Nanobody mutations against an Actinomycetes carrier domain-containing protein

Target, a carrier domain-containing protein from Actinomycetes: MTDTPSERPGADQIAAGVTAFLHERVKVTPDPEQDLFAAGLVSSMFAMELVVHLEREHDIVIAGPDLVLDNFRSVRRMTDLVLRLREEPVASGA

Starting nanobody (both chains are numbered sequentially): AVQLQASGGGFVQPGGSLRLSCAASGFTFSNYEMGWFRQAPGKEREFVSYITTSGDSTYYEDSVKGRFTISRDNSKNTVYLQMNSLRAEDTATYYCAAAATIYRGGEEVVNIYWGQGTQVTVSS

All structures here are modelled, so every effect on binding is a prediction rather than a measurement.

1. Does A97W compromise recognition of the target? Result: Yes, predicted recognition is severely compromised. The binder's Ala97, at the base of CDR3, only grazes target Met45 and Met48. With tryptophan there, no reliable binding arrangement emerges, which suggests that the large ring has no room beside these methionines.

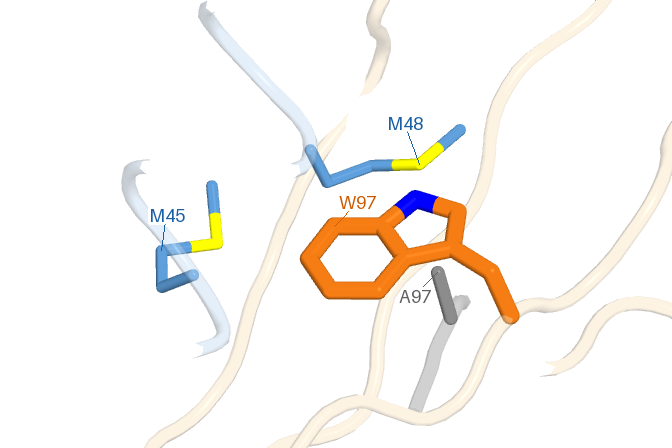
A97W near target Met45 and Met48, with the old side chain gray, the new one orange and target residues blue. The close-ups each come from a single predicted structure, whose polar contacts are dashed; the description keeps to bonds found in a majority of the models.

2. Say whether V110L hurts or helps binding to the target. Result: It is predicted to help. In CDR3, Val110 rests against target Leu69 and shares a backbone hydrogen bond with target Leu67. Leucine keeps that bond and instead lies against target Ser44, Ala47 and Leu67, while binder Trp114 gains contact with target Val52. The longer nonpolar side chain probably reaches further across this surface. This variant becomes the parent.

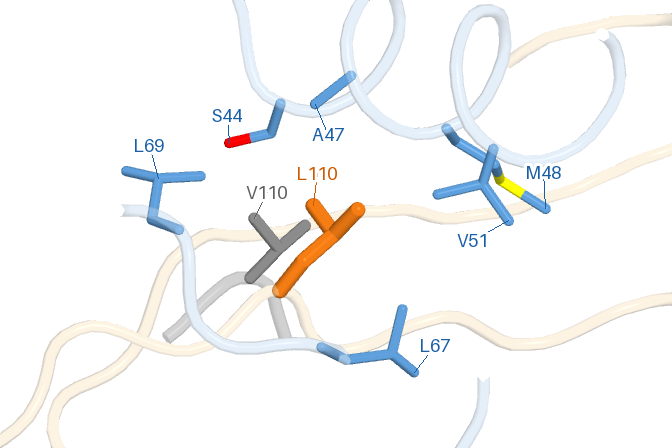
V110L among target Ser44, Ala47, Met48, Val51, Leu67 and Leu69.

3. Does A100T render the binder less effective? Result: No, it is modelled as about equally effective. Either residue at this CDR3 position only brushes target Ser44. Binder Thr101 loses its hydrogen bonds to that serine, and binder Glu108 loses its salt bridge to target Arg73, at no evident net cost. The parent stays.

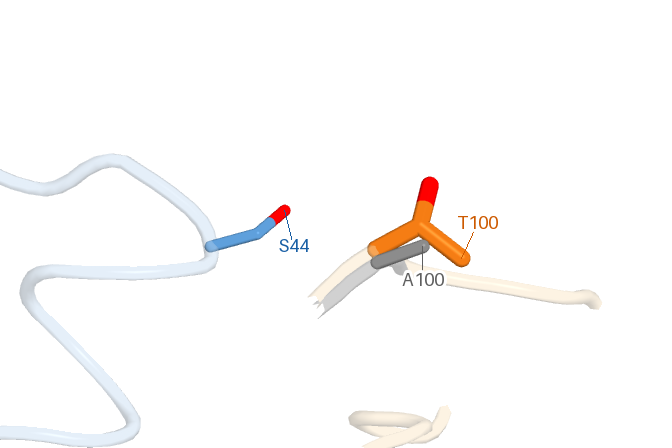
A100T beside target Ser44.

4. Does A97M improve complementarity at the interface? Result: No, predicted binding worsens sharply. In this parent, Ala97 sits against target Met48, and methionine leaves the complex without a dependable model. Although more flexible than tryptophan, it too appears to need more space than the site offers.

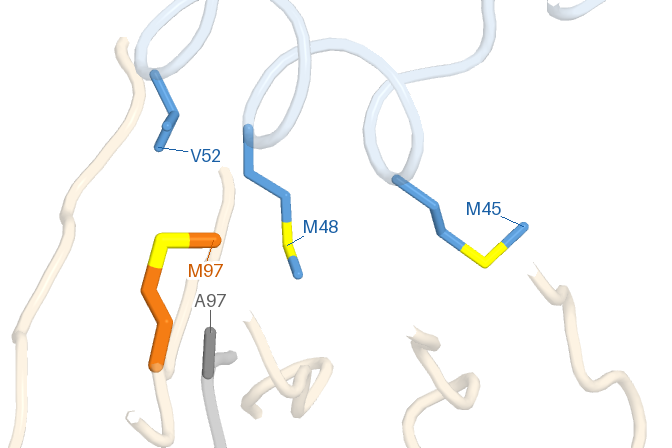
A97M near target Met45, Met48 and Val52.

5. Indicate whether I112A raises, lowers or preserves binding. Result: It roughly preserves computed binding. Ile112, late in CDR3, touches target Met48 and Leu67. Alanine retains only Met48, and binder Ala99 loses its own contact with that methionine. The larger side chain seems dispensable, but the mutation is not adopted in this trial.

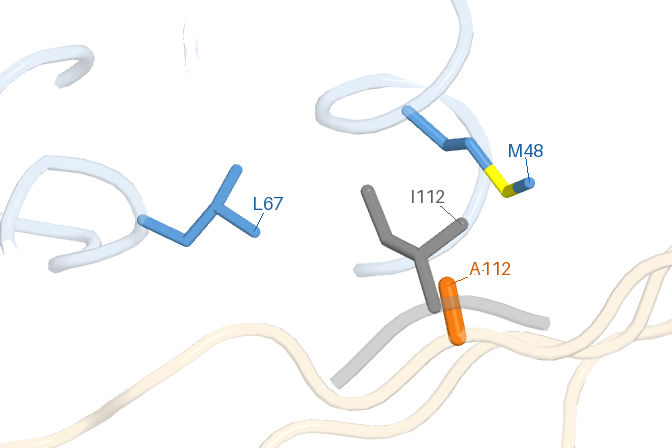
I112A beside target Met48 and Leu67.

6. Before Y59E + E108L goes on the order sheet, does it hurt binding? Result: Yes, binding is expected to suffer. Position 59 in CDR2 has no lasting target contact with either residue. In CDR3, Leu108 keeps the backbone hydrogen bond and packing with target Leu69, but cannot form glutamate's salt bridge to target Arg73. Binder Glu33 also loses its bond to the backbone of target Ser44. The missing charge may contribute, although the bridge disappears without net cost in trial 3, and neither mutation is tested alone.

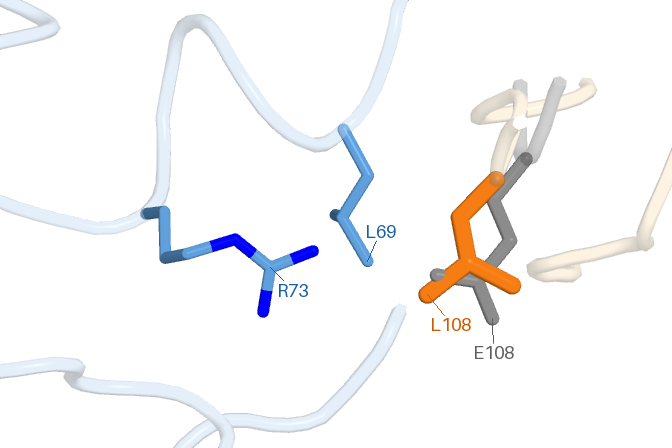
E108L near target Leu69 and Arg73.

7. Does G35L compromise recognition of the target? Result: Yes, modelled recognition falls steeply. The binder's Gly35, at the end of CDR1, lies just within reach of target Met45. The leucine variant cannot be placed on the target with confidence, so the absence of a side chain probably leaves room for that methionine.

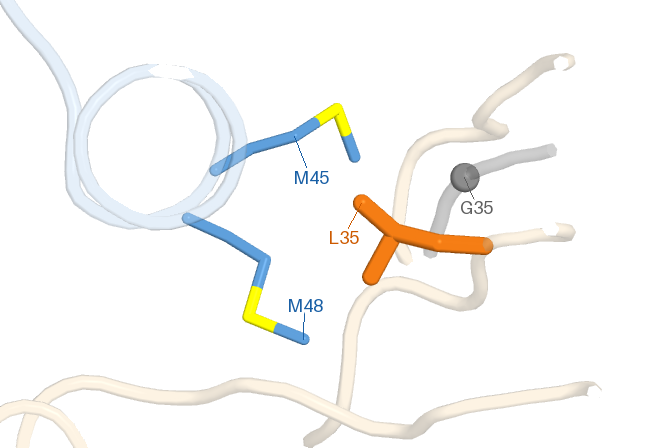
G35L facing target Met45 and Met48.

8. Say whether M34Y hurts or helps binding. Result: It hurts predicted binding. Methionine and tyrosine at this CDR1 position both make only glancing contact with target Met45, so the contacts do not explain the drop. This position usually points into the nanobody core, where a rigid aromatic ring might fit poorly.

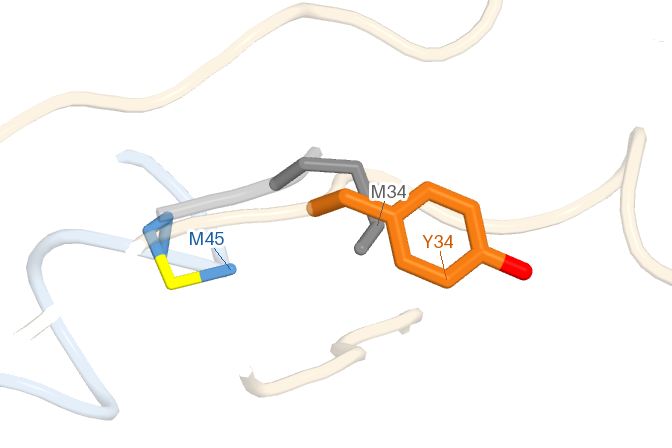
M34Y near target Met45.

9. Does T101I + E107R render the binder less effective? Result: No, it is predicted to be more effective. In CDR3, Ile101 trades threonine's hydrogen bonds to target Ser44 for packing against it, and still touches target Leu69. That serine gains hydrogen bonds from binder Glu33 and the backbone of binder Ala99, while binder Glu44 forms a salt bridge with target Arg56. Arg107 only skims target Val68, on which Glu107 rests in the old design, and binder Val109 loses its packing there. Rearranged bonding around the serine may help, but the trial does not separate the two mutations. Both enter the parent.

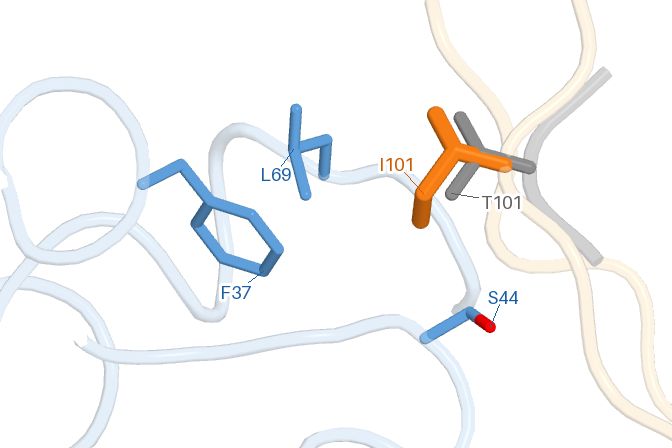
T101I among target Phe37, Ser44 and Leu69.

10. Does I112A, made on this parent, improve complementarity at the interface? Result: Yes, computed binding improves. Both residues contact target Met48. Binder Ala97 now settles against target Met45, while binder Ala99 loses contact with target Met48. Unlike in trial 5, isoleucine has no contact with target Leu67 to give up, which may explain why the same mutation fares differently. Ala112 is carried forward.

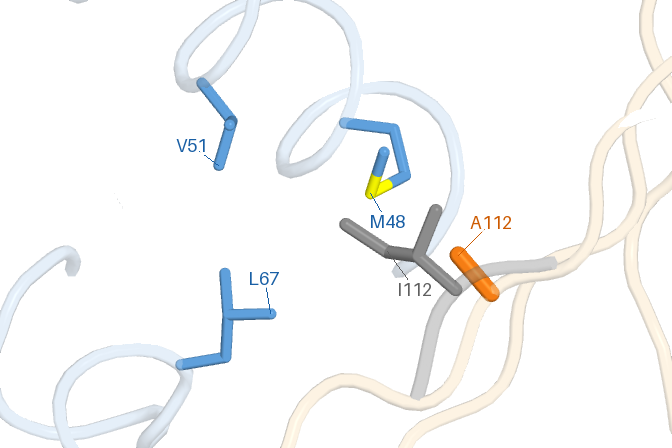
I112A near target Met48, Val51 and Leu67.

11. Indicate whether L110V raises, lowers or preserves binding. Result: Predicted binding is essentially preserved. Valine keeps the backbone bond to target Leu67 and contact with target Ala47 and Met48, but gives up packing against target Ser44 and Leu67. Framework Phe37 of the binder gains contact with target Met48 and Val52. Leucine's advantage in trial 2 thus seems to depend on the surrounding sequence. The parent keeps Leu110.

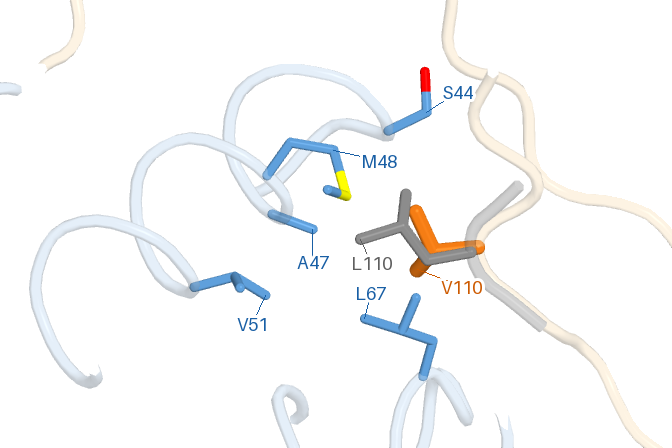
L110V among target Ser44, Ala47, Met48, Val51 and Leu67.

12. Before A98W + I101T is ordered, does it hurt binding? Result: Yes, modelled binding suffers greatly. CDR3 position 98 hardly meets target Met45 as either alanine or tryptophan. Thr101 recovers its hydrogen bonds to target Ser44, while binder Glu33 loses its own. Binder Phe47 parts from target Arg25, and binder Glu44 comes near the similarly charged target Asp59. Tryptophan's bulk may shift the binder, but its effect cannot be separated from that of threonine.

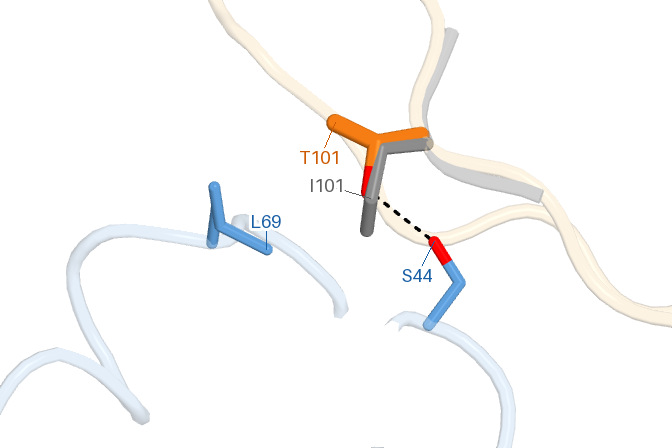
I101T beside target Ser44 and Leu69.

13. Does I101S compromise recognition of the target? Result: Yes, recognition is predicted to weaken. Like threonine, Ser101 hydrogen bonds to target Ser44 and touches target Leu69. Binder Glu33 and the Ala99 backbone each lose a bond to that target serine. This single mutation supports the inference that a hydroxyl at 101 competes with a more favorable bonding arrangement, which nonpolar isoleucine permits.

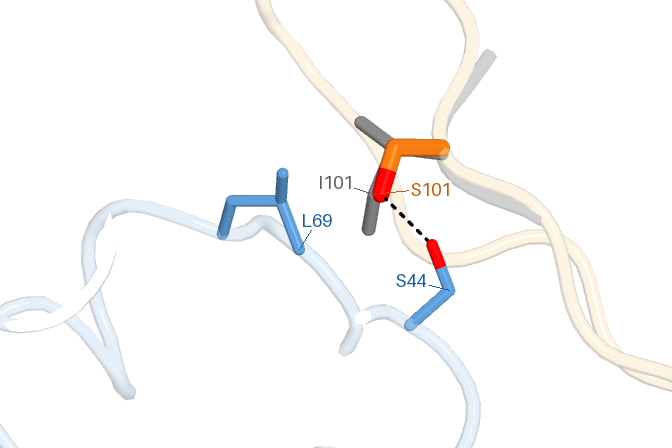
I101S beside target Ser44 and Leu69.

14. Say whether A100S hurts or helps binding. Result: Neither, according to the prediction. Serine, like alanine, scarcely reaches target Ser44, and binder Phe37 gains contact with target Met48 and Val52 without clear benefit. Together with trial 3, this suggests that position 100 tolerates small polar residues. Ala100 stays.

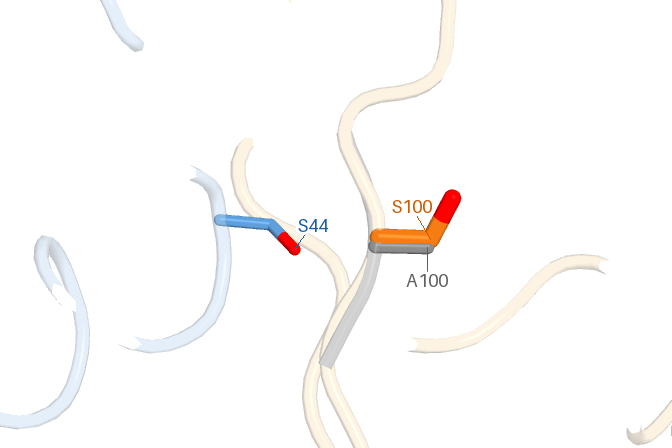
A100S near target Ser44.

15. Does G35H render the binder less effective? Result: Yes, it is expected to be far less effective. Where glycine only grazes target Met45, histidine hydrogen bonds to target Ser44 and presses against it, Met45 and Met48. However, binder Glu33 loses its bond to target Ser43, and binder Glu33 and Phe37 both lose their packing on target Met45. As with leucine, the side chain probably takes space that the target needs, and its new contacts do not compensate.

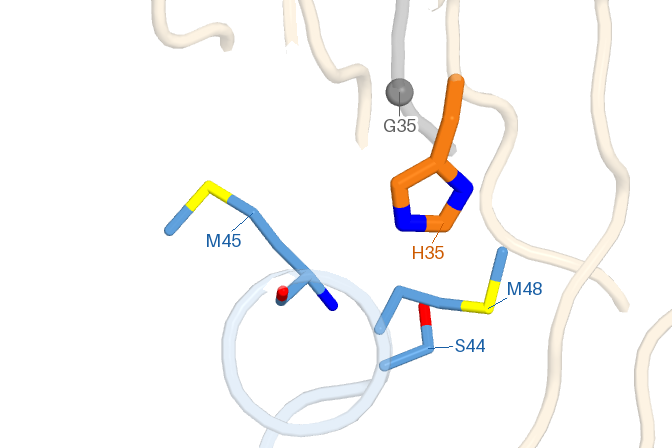
G35H facing target Ser44, Met45 and Met48.

16. Does A97S + L110F improve complementarity at the interface? Result: No, computed binding is much worse. Ser97 still touches target Met45, but brings a hydroxyl to a nonpolar contact. Phe110 keeps leucine's packing partners and adds target Leu69, yet the backbone bonds from binder 110 to target Leu67 and from binder Glu108 to target Leu69 both vanish. The ring may pry CDR3 away from this target loop, though either mutation could contribute.

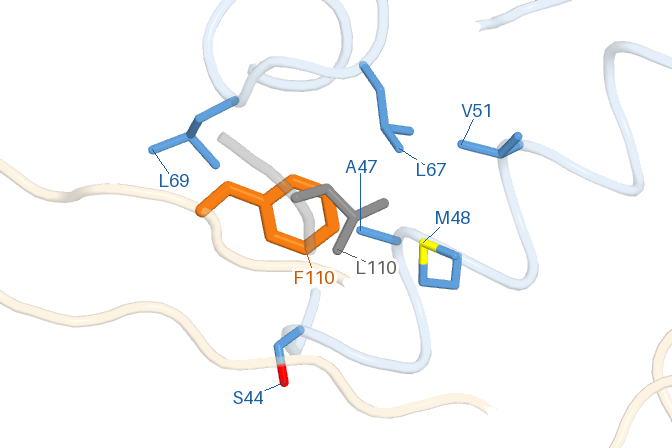
L110F among target Ser44, Ala47, Met48, Val51, Leu67 and Leu69.

17. Indicate whether A100L + V109F raises, lowers or preserves binding. Result: It lowers predicted binding. In CDR3, Leu100 remains as marginal to target Ser44 as alanine. Phe109 leans on target Val68, whereas valine only brushes target Leu67, Val68 and Leu69. Binder Tyr50 loses contact with target Phe46. The contacts do not show which of the larger side chains is responsible, and the parent stays.

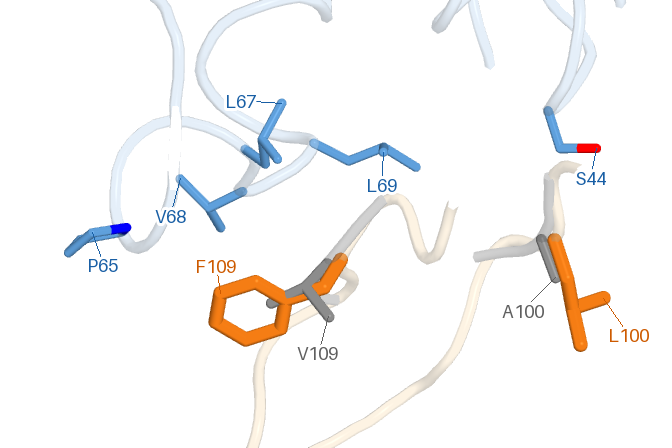
A100L + V109F near target Ser44, Pro65, Leu67, Val68 and Leu69.

The best design carries T101I + E107R + V110L + I112A. It is predicted to bind far better than the start, with moderate confidence in the modelled interface.

Its sequence is: AVQLQASGGGFVQPGGSLRLSCAASGFTFSNYEMGWFRQAPGKEREFVSYITTSGDSTYYEDSVKGRFTISRDNSKNTVYLQMNSLRAEDTATYYCAAAAIIYRGGREVLNAYWGQGTQVTVSS

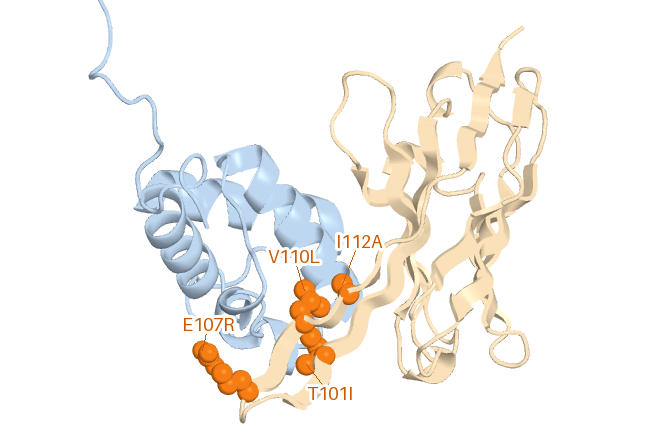
The final complex, with the target pale blue, the binder pale orange and side chains that differ from the start as orange spheres.

The predictions favor a binder that fits closely around the target helix bearing Ser44, Met45 and Met48. Binder Glu33 and Tyr50 hydrogen bond to target Ser43, while Glu33 and the Ala99 backbone bond to target Ser44. The binder's aromatic Phe37, Phe47 and Trp114 cover nearby helical surface, although these positions are not varied. Near the methionines, small residues are favored: glycine at 35, alanine at 97 and, alongside the other retained mutations, alanine at 112.

Along the target loop from Leu67 to Leu69, the predictions favor nonpolar isoleucine at binder 101, leucine or valine at 110, and intact backbone hydrogen bonds from 108 and 110. Glutamate at 108 is a reasonable partner for target Arg73, and position 100 accepts alanine, serine or threonine. They disfavor bulk at 35 or 97, tyrosine at 34 and serine at 101. Aromatic residues at 98, 109 and 110 also warrant caution, though each is tested only with a second mutation.